# Mutations in a nanobody designed against SoxX

The target is the regulatory protein SoxX from Paracoccaceae: MADPAGGLRLLMIEQSGCSYCVAFNRDIAPIYEKTELGAAAPLFHADLREDMPDGVSLASKPFVTPTFILIGPDGQELSRLTGFPGEDFFWPFVEDMITQAQESLDQSALN

The starting nanobody, numbered sequentially along its chain, is: QVQLQESGGGLVQAGGSLRLSCAASGNYSSDYNGGWYRQAPGKEREFVAGILWDTRIAYADSVKGRFTISRDNAKNTVYLQMNSLKPEDTAVYYCAVIYSDGGSGADSPKYWGQGTQVTVSS

In silico complex, binder last:
């Protein structure tokens, strides 16, 4: 099993009454959790109207649900995907986010 | 209803360039995600490039630095500029457009083009 890439996590911002959030959690989240992407950046959740999880620092306050935010090892936001872009774009965009983060972490180790 | 028409494919020598266009017709909001996939013989269809409604862009690793995606909202057209083409870029290229406005997610209409052949000779 591959370990998460340096402590990456994918934060999903959601809220009660968000039909896209419900559909995502039903149809996509269980699959994501079983993928190599899910192993590299495990999914976790926060409610739009509540405090962010301890140790998480966002670049800006989210206001659309769902919003997907890639969180780095120090709890910092690395990138985000605002809204759900459809399944055909969700997967390649999240893969790009994670891959770029992994490459950046590797480059930082070399410097 | 929205229909997508790809153009710009063809035969080109390695190192050459092509520009693909994907023009949308019909009732069509400027709030959409657009992109390109490709499928080579005997291979699964793979993501090439995408541009989201909020202008975020992503590329497959195999094309980064060589391909550029762009959009002209006035013409409802998504472009893929392909430079430094290699024989391994040979494939049928498909345009995809998905409406996304933050709130319409899973039910968003999804449209695919018929595909345009790109052949890169060595």
């Amino acid at each position: 099993m591959a370990d998460p890439a340096g402590g990456l996590r994918l934060l999903m911002i959601e809220q009660s009454g968000c039909s896209y959030c419900v559909a995502f959690n039903r149809d996509i989240a269980p699959i994501y959790e079983k993928t190599e992407l899910g192993a590299a950046a495990p999914l976790f959740h926060a409610d739009l109207r509540e405090d962010m999880p301890d140790g998480v620092s966002l670049a800006s306050k989210p206001f659309v649900t769902p919003t997907f935010i890639l969180i780095g090892p120090d709890g910092q936001e690395l990138s985000r995907l605002t809204g759900f872009p459809g399944e055909d774009f969700f997967w390649p965009f999240v893969e790009d986010m994670i891959t770029q983060a992994q490459e950046s972490l590797d480059q930082s180790a070399l410097n | 209803q929205v229909q997508l028409q790809e153009s710009g494919g063809g035969l080109v020598q390695a190192g050459g360039s092509l520009r693909l266009s994907c023009a949308a017709s019909g009732n069509y909001s400027s709030d959409y995600n657009g992109g390109w996939y490709r499928q080579a013989p005997g291979k699964e269809r793979e993501f090439v490039a995408g541009i989201l409604w909020d202008t975020r862009i992503a590329y497959a690793d195999s094309v980064k630095g060589r391909f550029t995606i762009s959009r002209d909202n006035a013409k409802n057209t998504v472009y893929l500029q392909m430079n430094s083409l290699k024989p391994e870029d040979t494939a049928v290229y498909y345009c995809a457009v998905i409406y996304s406005d933050g709130g319409s997610g899973a039910d968003s209409p999804k449209y695919w083009g018929q595909g345009t052949q790109v052949t890169v000779s060595s």

All structures and binding effects described here are predicted by computation; none is measured in a laboratory.

## Gly105→Pro and Lys110→Arg

The CDR3 mutations Gly105→Pro and Lys110→Arg are expected to hurt. In the parent, the Gly105 backbone hydrogen-bonds to target Tyr20, and Lys110 forms a salt bridge with target Asp88. The mutant cannot be placed reliably on SoxX, perhaps because proline restricts the loop, and the parent is kept.

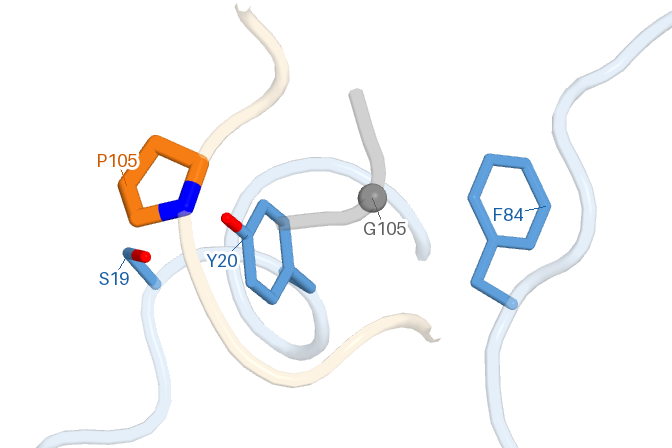
Gly105→Pro is overlaid on the parent's pose near target Ser19, Tyr20 and Phe84, with the old residue gray, the new orange and the target blue. The close-ups each come from a single predicted structure, whose polar contacts are dashed; the text counts only contacts that most of the models share.

## Arg56→Ser and Ile98→Ala

With Arg56→Ser in CDR2 and Ile98→Ala in CDR3, the modelled interface improves greatly. Arg56 lies against target Phe93 and Met97, whereas serine only grazes Phe93. Ala98 retains isoleucine's contact with target Phe89. The nanobody shifts, bringing its Leu52 against target Pro85 and Phe89 and its Lys110 into a salt bridge with target Glu87. Smaller side chains may allow a closer fit. Both mutations are carried forward.

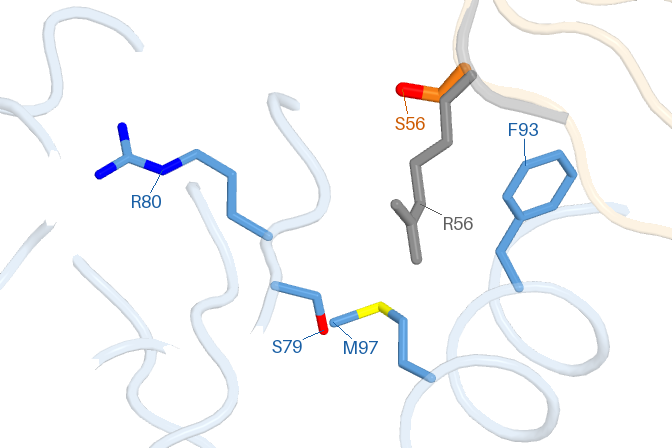
Arg56→Ser is shown with target Ser79, Arg80, Phe93 and Met97.

## Gly34→Met and Ala58→Leu

Combining Gly34→Met in CDR1 with Ala58→Leu in CDR2 is expected to hurt severely. The parent's Gly34 just reaches target Phe89, while Ala58 rests on target Phe93 and Asp96. No dependable pose emerges. Either larger side chain could crowd the interface, and the mutant is dropped.

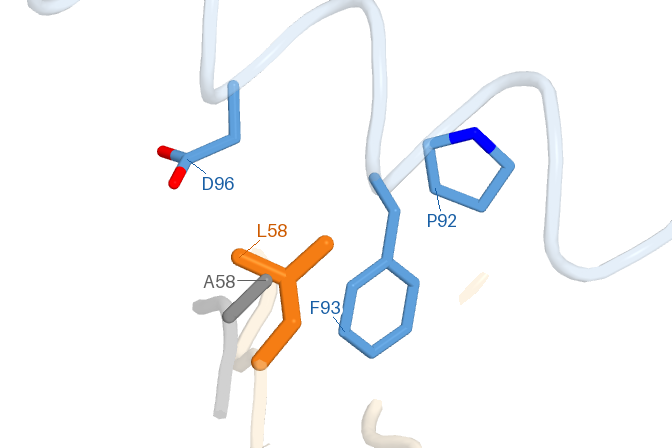
Ala58→Leu appears beside target Pro92, Phe93 and Asp96.

## Asn33→Ile and Ser104→Asn

Asn33→Ile in CDR1 and Ser104→Asn in CDR3 make the modelled interface deteriorate. Ile33 keeps the packing against target Pro85 and Phe89, and residue 104 trades one marginal contact for others. The binder gains contacts elsewhere, including a backbone bond from Ala106 to target Phe84. However, its Leu52 leaves target Pro85 and Phe89 and its salt bridge to target Glu87 breaks, which may outweigh those gains.

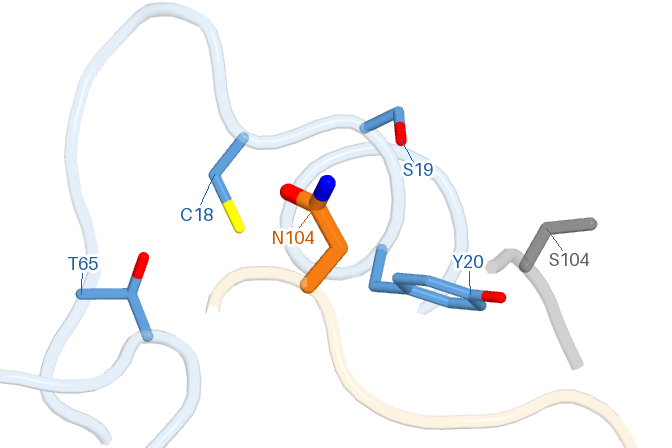
Ser104→Asn is drawn near target Cys18, Ser19, Tyr20 and Thr65, with the parent overlaid on the mutant's pose.

## Ala58→Leu and Lys110→Ser

Pairing Ala58→Leu with Lys110→Ser is expected to help, and this mutant becomes the parent. Leu58 reaches target Pro92 as well as Phe93 and Asp96, extending the nonpolar contact. Ser110 replaces salt bridges to target Glu87 and Asp88 with a hydrogen bond and packing at Asp88. Binder Ser100 and Ser108 engage target Phe84, although binder Lys64 loses its salt bridge to target Asp96. Since Leu58 fits here, Met34 is the likelier cause of the earlier setback.

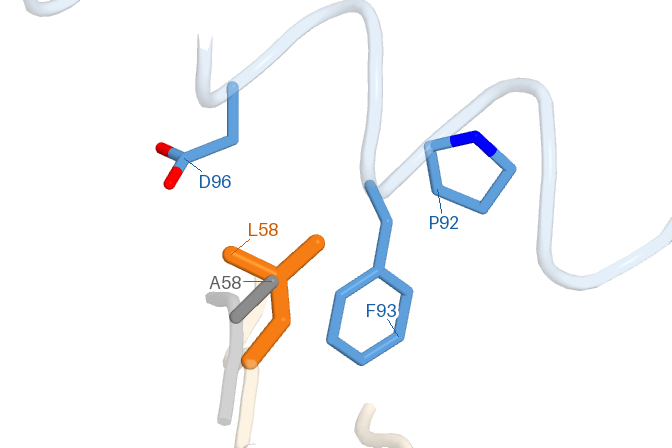
Target Pro92, Phe93 and Asp96 are drawn around Ala58→Leu.

## Gly34→Ala and Asp101→Glu

After Gly34→Ala in CDR1 and Asp101→Glu in CDR3, the modelled interface improves, and both join the parent. Local contacts do not explain this: Ala34 still only brushes target Phe89, and residue 101 loses its backbone hydrogen bond to target Tyr20. The benefit may come from CDR3 rearranging. Binder Ser104 and Ala106 now form backbone-to-backbone hydrogen bonds with target Phe84, replacing the contacts from Ser100 and Ser108, and Ala106 also meets target Pro85.

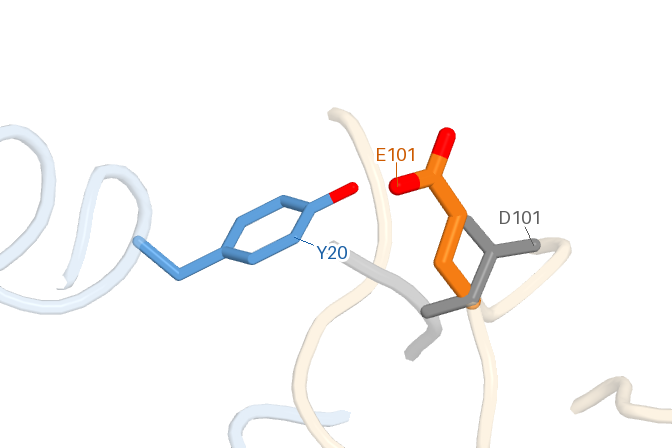
Asp101→Glu is shown beside target Tyr20.

## Ser56→Arg and Ile57→Thr

The CDR2 mutations Ser56→Arg and Ile57→Thr are expected to hurt greatly. Arg56 regains target Phe93 and Met97 and hydrogen-bonds to the backbone of target Arg80, while residue 57 stays peripheral. Yet binder Leu52 leaves target Phe89, and both backbone bonds to target Phe84 disappear. Arginine's local gains seem to come at the expense of the wider fit.

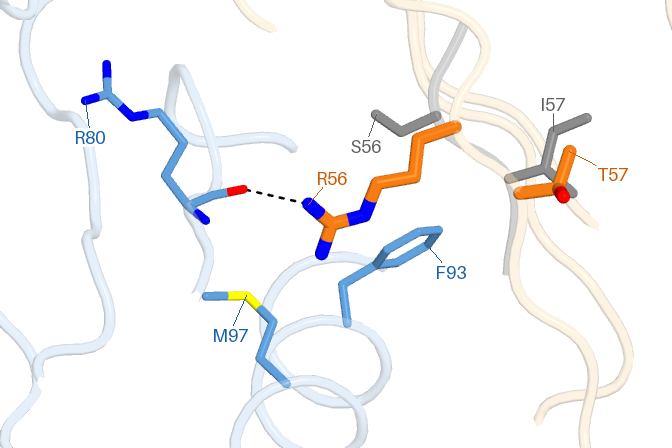
Ser56→Arg and Ile57→Thr appear with target Arg80, Phe93 and Met97.

## Asn33→Ala and Ser108→Pro

With Asn33→Ala and Ser108→Pro, the modelled interface deteriorates. The parent's Asn33 and Ser108 hydrogen-bond to the target backbone at Pro85 and Glu87, respectively, which neither new side chain can do. In a shifted pose, Pro108 lies against target Tyr20, Phe84 and Gly86, but the backbone bonds to Phe84 are lost. The added packing apparently does not compensate.

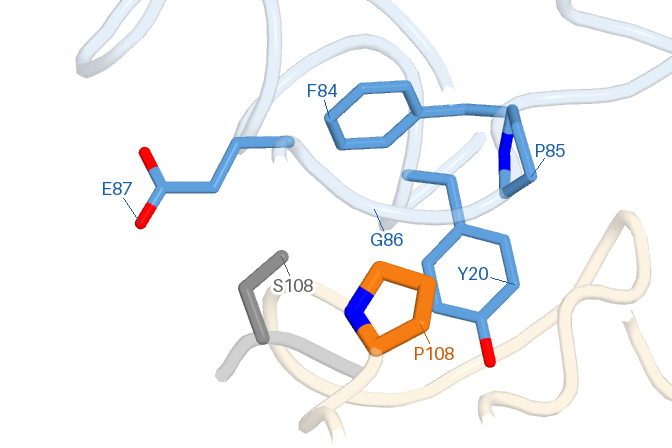
Ser108→Pro is shown with target Tyr20 and Phe84 through Glu87.

## Ser104→Gly and Ser110→Arg

Introducing Ser104→Gly and Ser110→Arg into CDR3 is expected to hurt. Arg110 exchanges serine's hydrogen bond to target Asp88 for salt bridges with Glu87 and Asp88. The pose moves, however, and binder residues 104 and 106 release target Phe84 while binder Asp107 releases target Tyr20. Glycine's flexibility or arginine's length could be responsible.

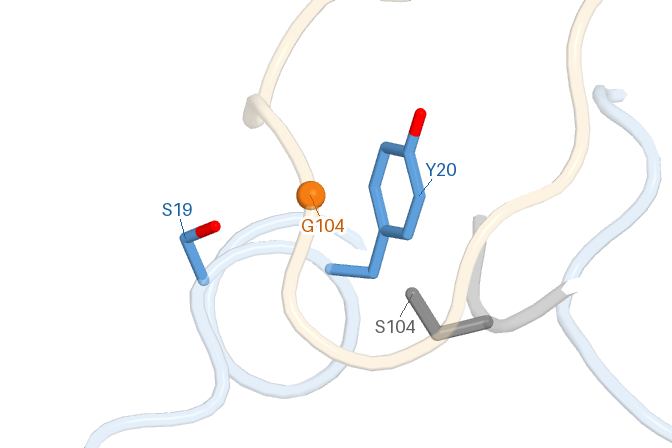
Ser104→Gly is drawn near target Ser19 and Tyr20, with the parent overlaid on the mutant's pose.

## Ala34→Trp and Gly35→Val

Ala34→Trp and Gly35→Val in CDR1 cause the modelled interface to deteriorate sharply, leaving no reliable pose. Both parent residues only skim target Phe89. Together with the Met34 mutant, this suggests that light contact here does not mean room for a large side chain.

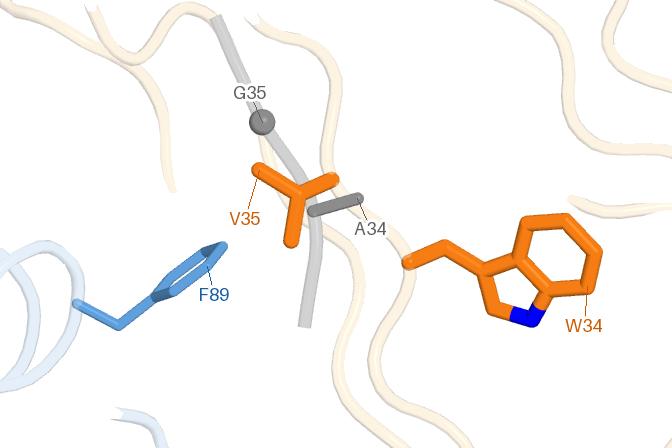
Ala34→Trp and Gly35→Val appear beside target Phe89.

## Gly35→Glu and Gly50→Asn

The mutant carrying Gly35→Glu in CDR1 and Gly50→Asn in CDR2 sees its modelled interface deteriorate severely. Both glycines lightly touch target Phe89, and Gly50 also borders target Phe93. The mutant's placement is uncertain, plausibly because larger, polar groups are hard to bury beside these rings.

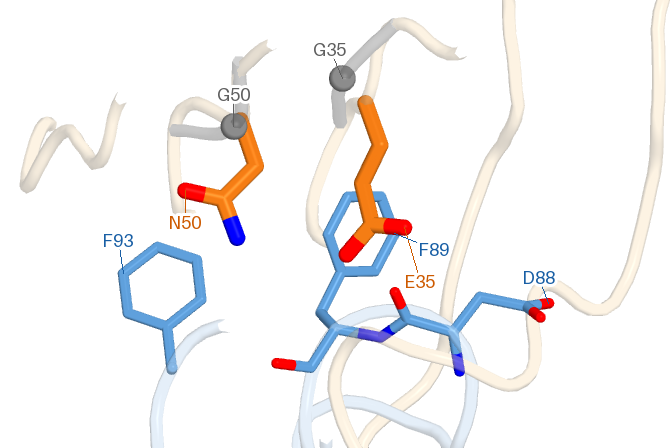
Gly35→Glu and Gly50→Asn are overlaid on the parent's pose near target Asp88, Phe89 and Phe93.

## Asp54→Ala and Ser110→Leu

Together, Asp54→Ala in CDR2 and Ser110→Leu in CDR3 are expected to hurt greatly, and no convincing complex is predicted. Asp54 has only a glancing contact with target Thr82, whereas Ser110 hydrogen-bonds to target Asp88. Leucine would offer that carboxylate no polar partner, though Asp54 might also support its own loop.

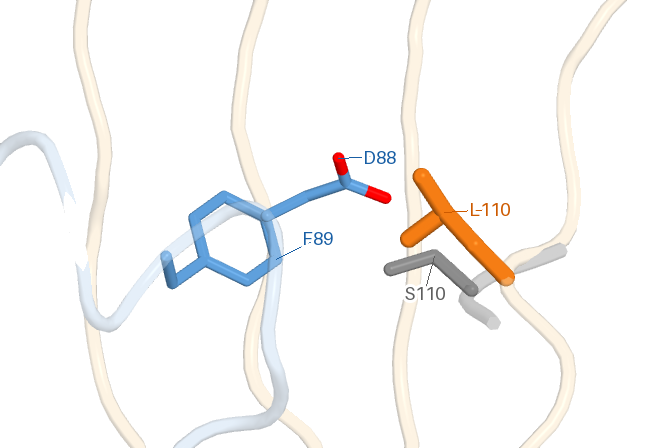
Ser110→Leu is shown with target Asp88 and Phe89.

## Leu52→Glu and Ser110→Thr

When Leu52→Glu accompanies Ser110→Thr, the modelled interface deteriorates drastically and the pose becomes uncertain. Threonine could in principle keep serine's bond to target Asp88. Glutamate is the stronger suspect, because it puts a charge where Leu52 covers target Phe89 and Phe93.

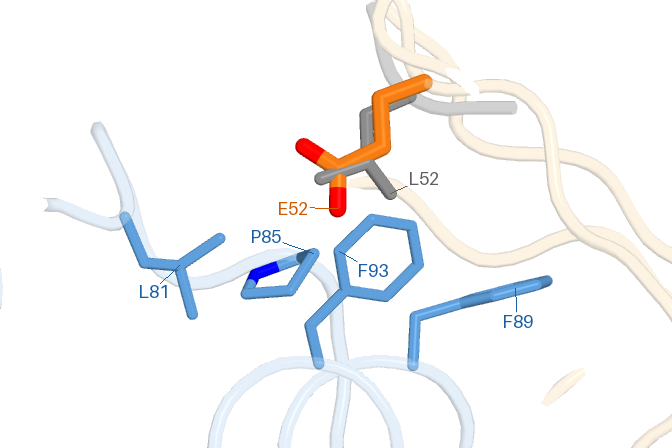
Leu52→Glu is overlaid on the parent's pose among target Leu81, Pro85, Phe89 and Phe93.

## Ala106→Arg and Ser108→Leu

The CDR3 pair Ala106→Arg and Ser108→Leu is expected to hurt. Arg106 gives up alanine's hold on target Phe84 and Pro85 and merely grazes Tyr20. Leu108 trades a hydrogen bond to target Glu87 for packing against Tyr20, Pro85 and Gly86. The pose shifts, and binder Ser104 and Asp107 also lose their hydrogen bonds, suggesting that this stretch accommodates bulk poorly.

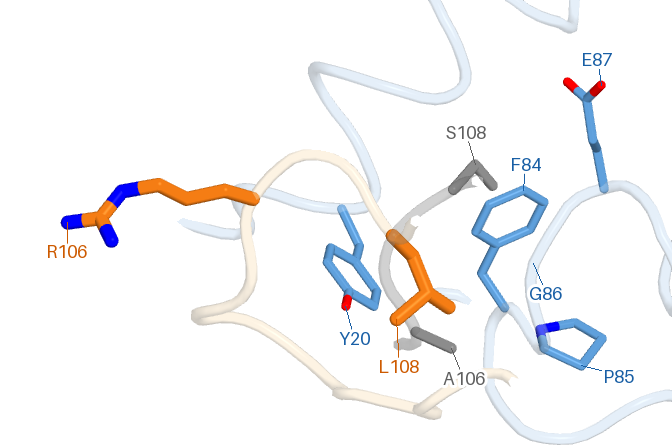
Ala106→Arg and Ser108→Leu appear with target Tyr20 and Phe84 through Glu87.

## Leu52→Pro and Gly103→Ala

With Leu52→Pro and Gly103→Ala, the modelled interface deteriorates greatly, and the nanobody has no clear placement. Proline may distort CDR2 and remove leucine's packing against target Phe89 and Phe93. Gly103 only skirts target Val64, Thr82 and Gly83, but its flexibility could matter to CDR3.

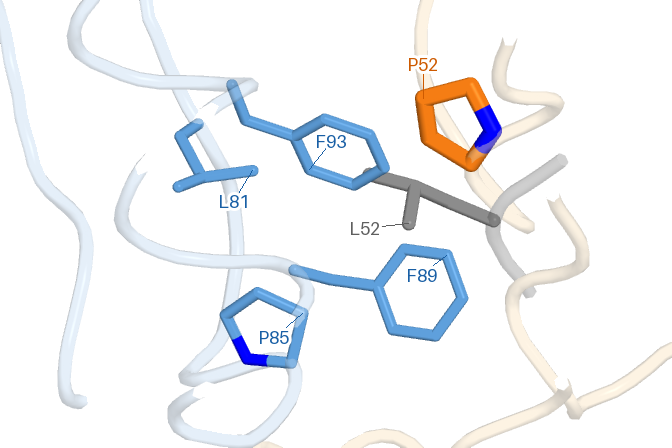
Leu52→Pro is drawn with target Leu81, Pro85, Phe89 and Phe93.

## Ala34→Pro and Ser108→Thr

Ala34→Pro plus Ser108→Thr is expected to hurt severely, yielding no trustworthy pose. Proline may disturb the binder backbone next to target Phe89. Threonine retains a hydroxyl, but its extra methyl could hinder the bond that Ser108 makes to target Glu87.

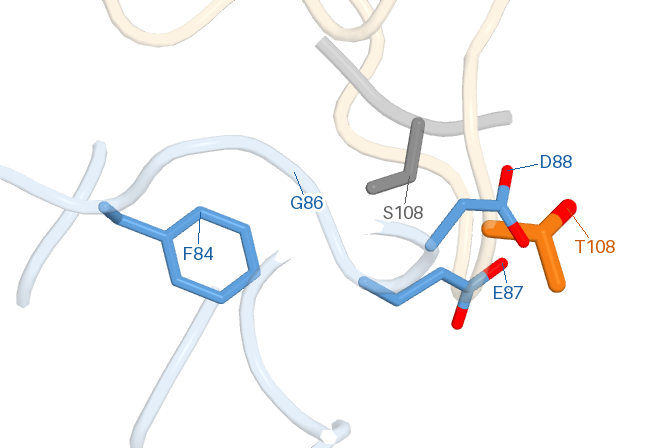
Ser108→Thr is overlaid on the parent's pose near target Phe84, Gly86, Glu87 and Asp88.

## Asn33→Asp and Ser56→Thr

Following Asn33→Asp and Ser56→Thr, the modelled interface deteriorates sharply. Asp33 still lies against target Pro85 and Phe89 but loses the hydrogen bond to the Pro85 backbone, as expected when a carboxylate replaces an amide donor. Thr56 makes fuller contact with target Phe93 than serine does, yet both CDR3 backbone bonds to target Phe84 vanish. Either mutation could contribute.

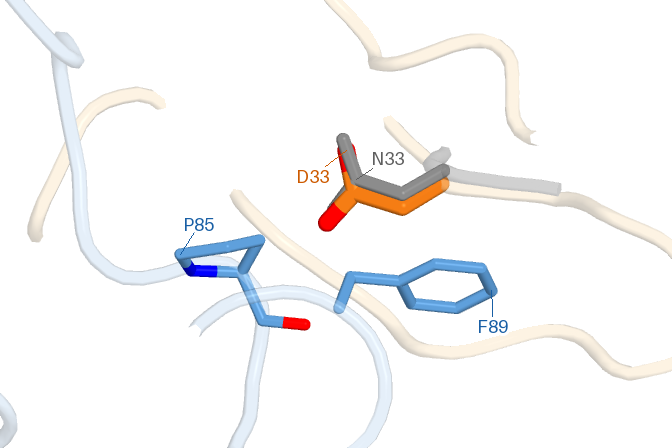
Asn33→Asp is shown beside target Pro85 and Phe89.

## Asn33→Trp and Ser108→Val

The mutations Asn33→Trp and Ser108→Val are expected to hurt greatly. Neither side chain is likely to reproduce the parent's hydrogen bonds to the target backbone at Pro85 and Glu87, and tryptophan may crowd target Phe89. No reliable pose is available to check this.

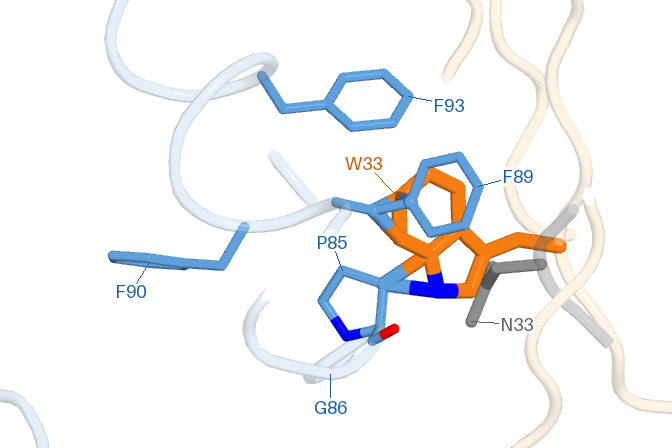
Asn33→Trp appears among target Pro85, Gly86, Phe89, Phe90 and Phe93.

## The final design and what the predictions favor

The best design carries Gly34→Ala, Arg56→Ser, Ala58→Leu, Ile98→Ala, Asp101→Glu and Lys110→Ser. Its interface is confidently modelled and is predicted to be far better than the starting one.

Its sequence is: QVQLQESGGGLVQAGGSLRLSCAASGNYSSDYNAGWYRQAPGKEREFVAGILWDTSILYADSVKGRFTISRDNAKNTVYLQMNSLKPEDTAVYYCAVAYSEGGSGADSPSYWGQGTQVTVSS

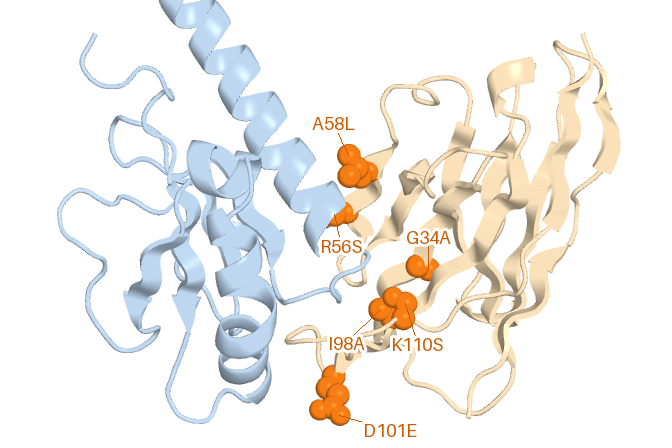
The final complex shows SoxX in pale blue and the nanobody in pale orange, with mutated side chains as orange spheres.

The predictions favor covering target Phe89, Pro92 and Phe93 with nonpolar side chains, here binder Leu52, Leu58 and Ala98, while keeping binder positions 34, 35, 50 and 56 small.

Along the adjoining target loop, they favor compact hydrogen-bonding residues. Binder Asn33 bonds to the backbone of target Pro85 and Ser108 to that of Glu87, while binder Tyr37 and Ser110 engage target Asp88. Binder Trp53 and Asp107 add bonds to target Thr82 and Tyr20, respectively. The small binder residues Ser104 and Ala106 pair with the backbone of target Phe84, a pairing lost in every mutant of the final design that retains a clear pose.

The predictions disfavor bulk at binder positions 34 and 35, charge or proline at 52, replacement of Asn33, and long side chains at 56, 106, 108 or 110 that may displace CDR3. Because the mutations come in pairs, each single-position preference remains an inference.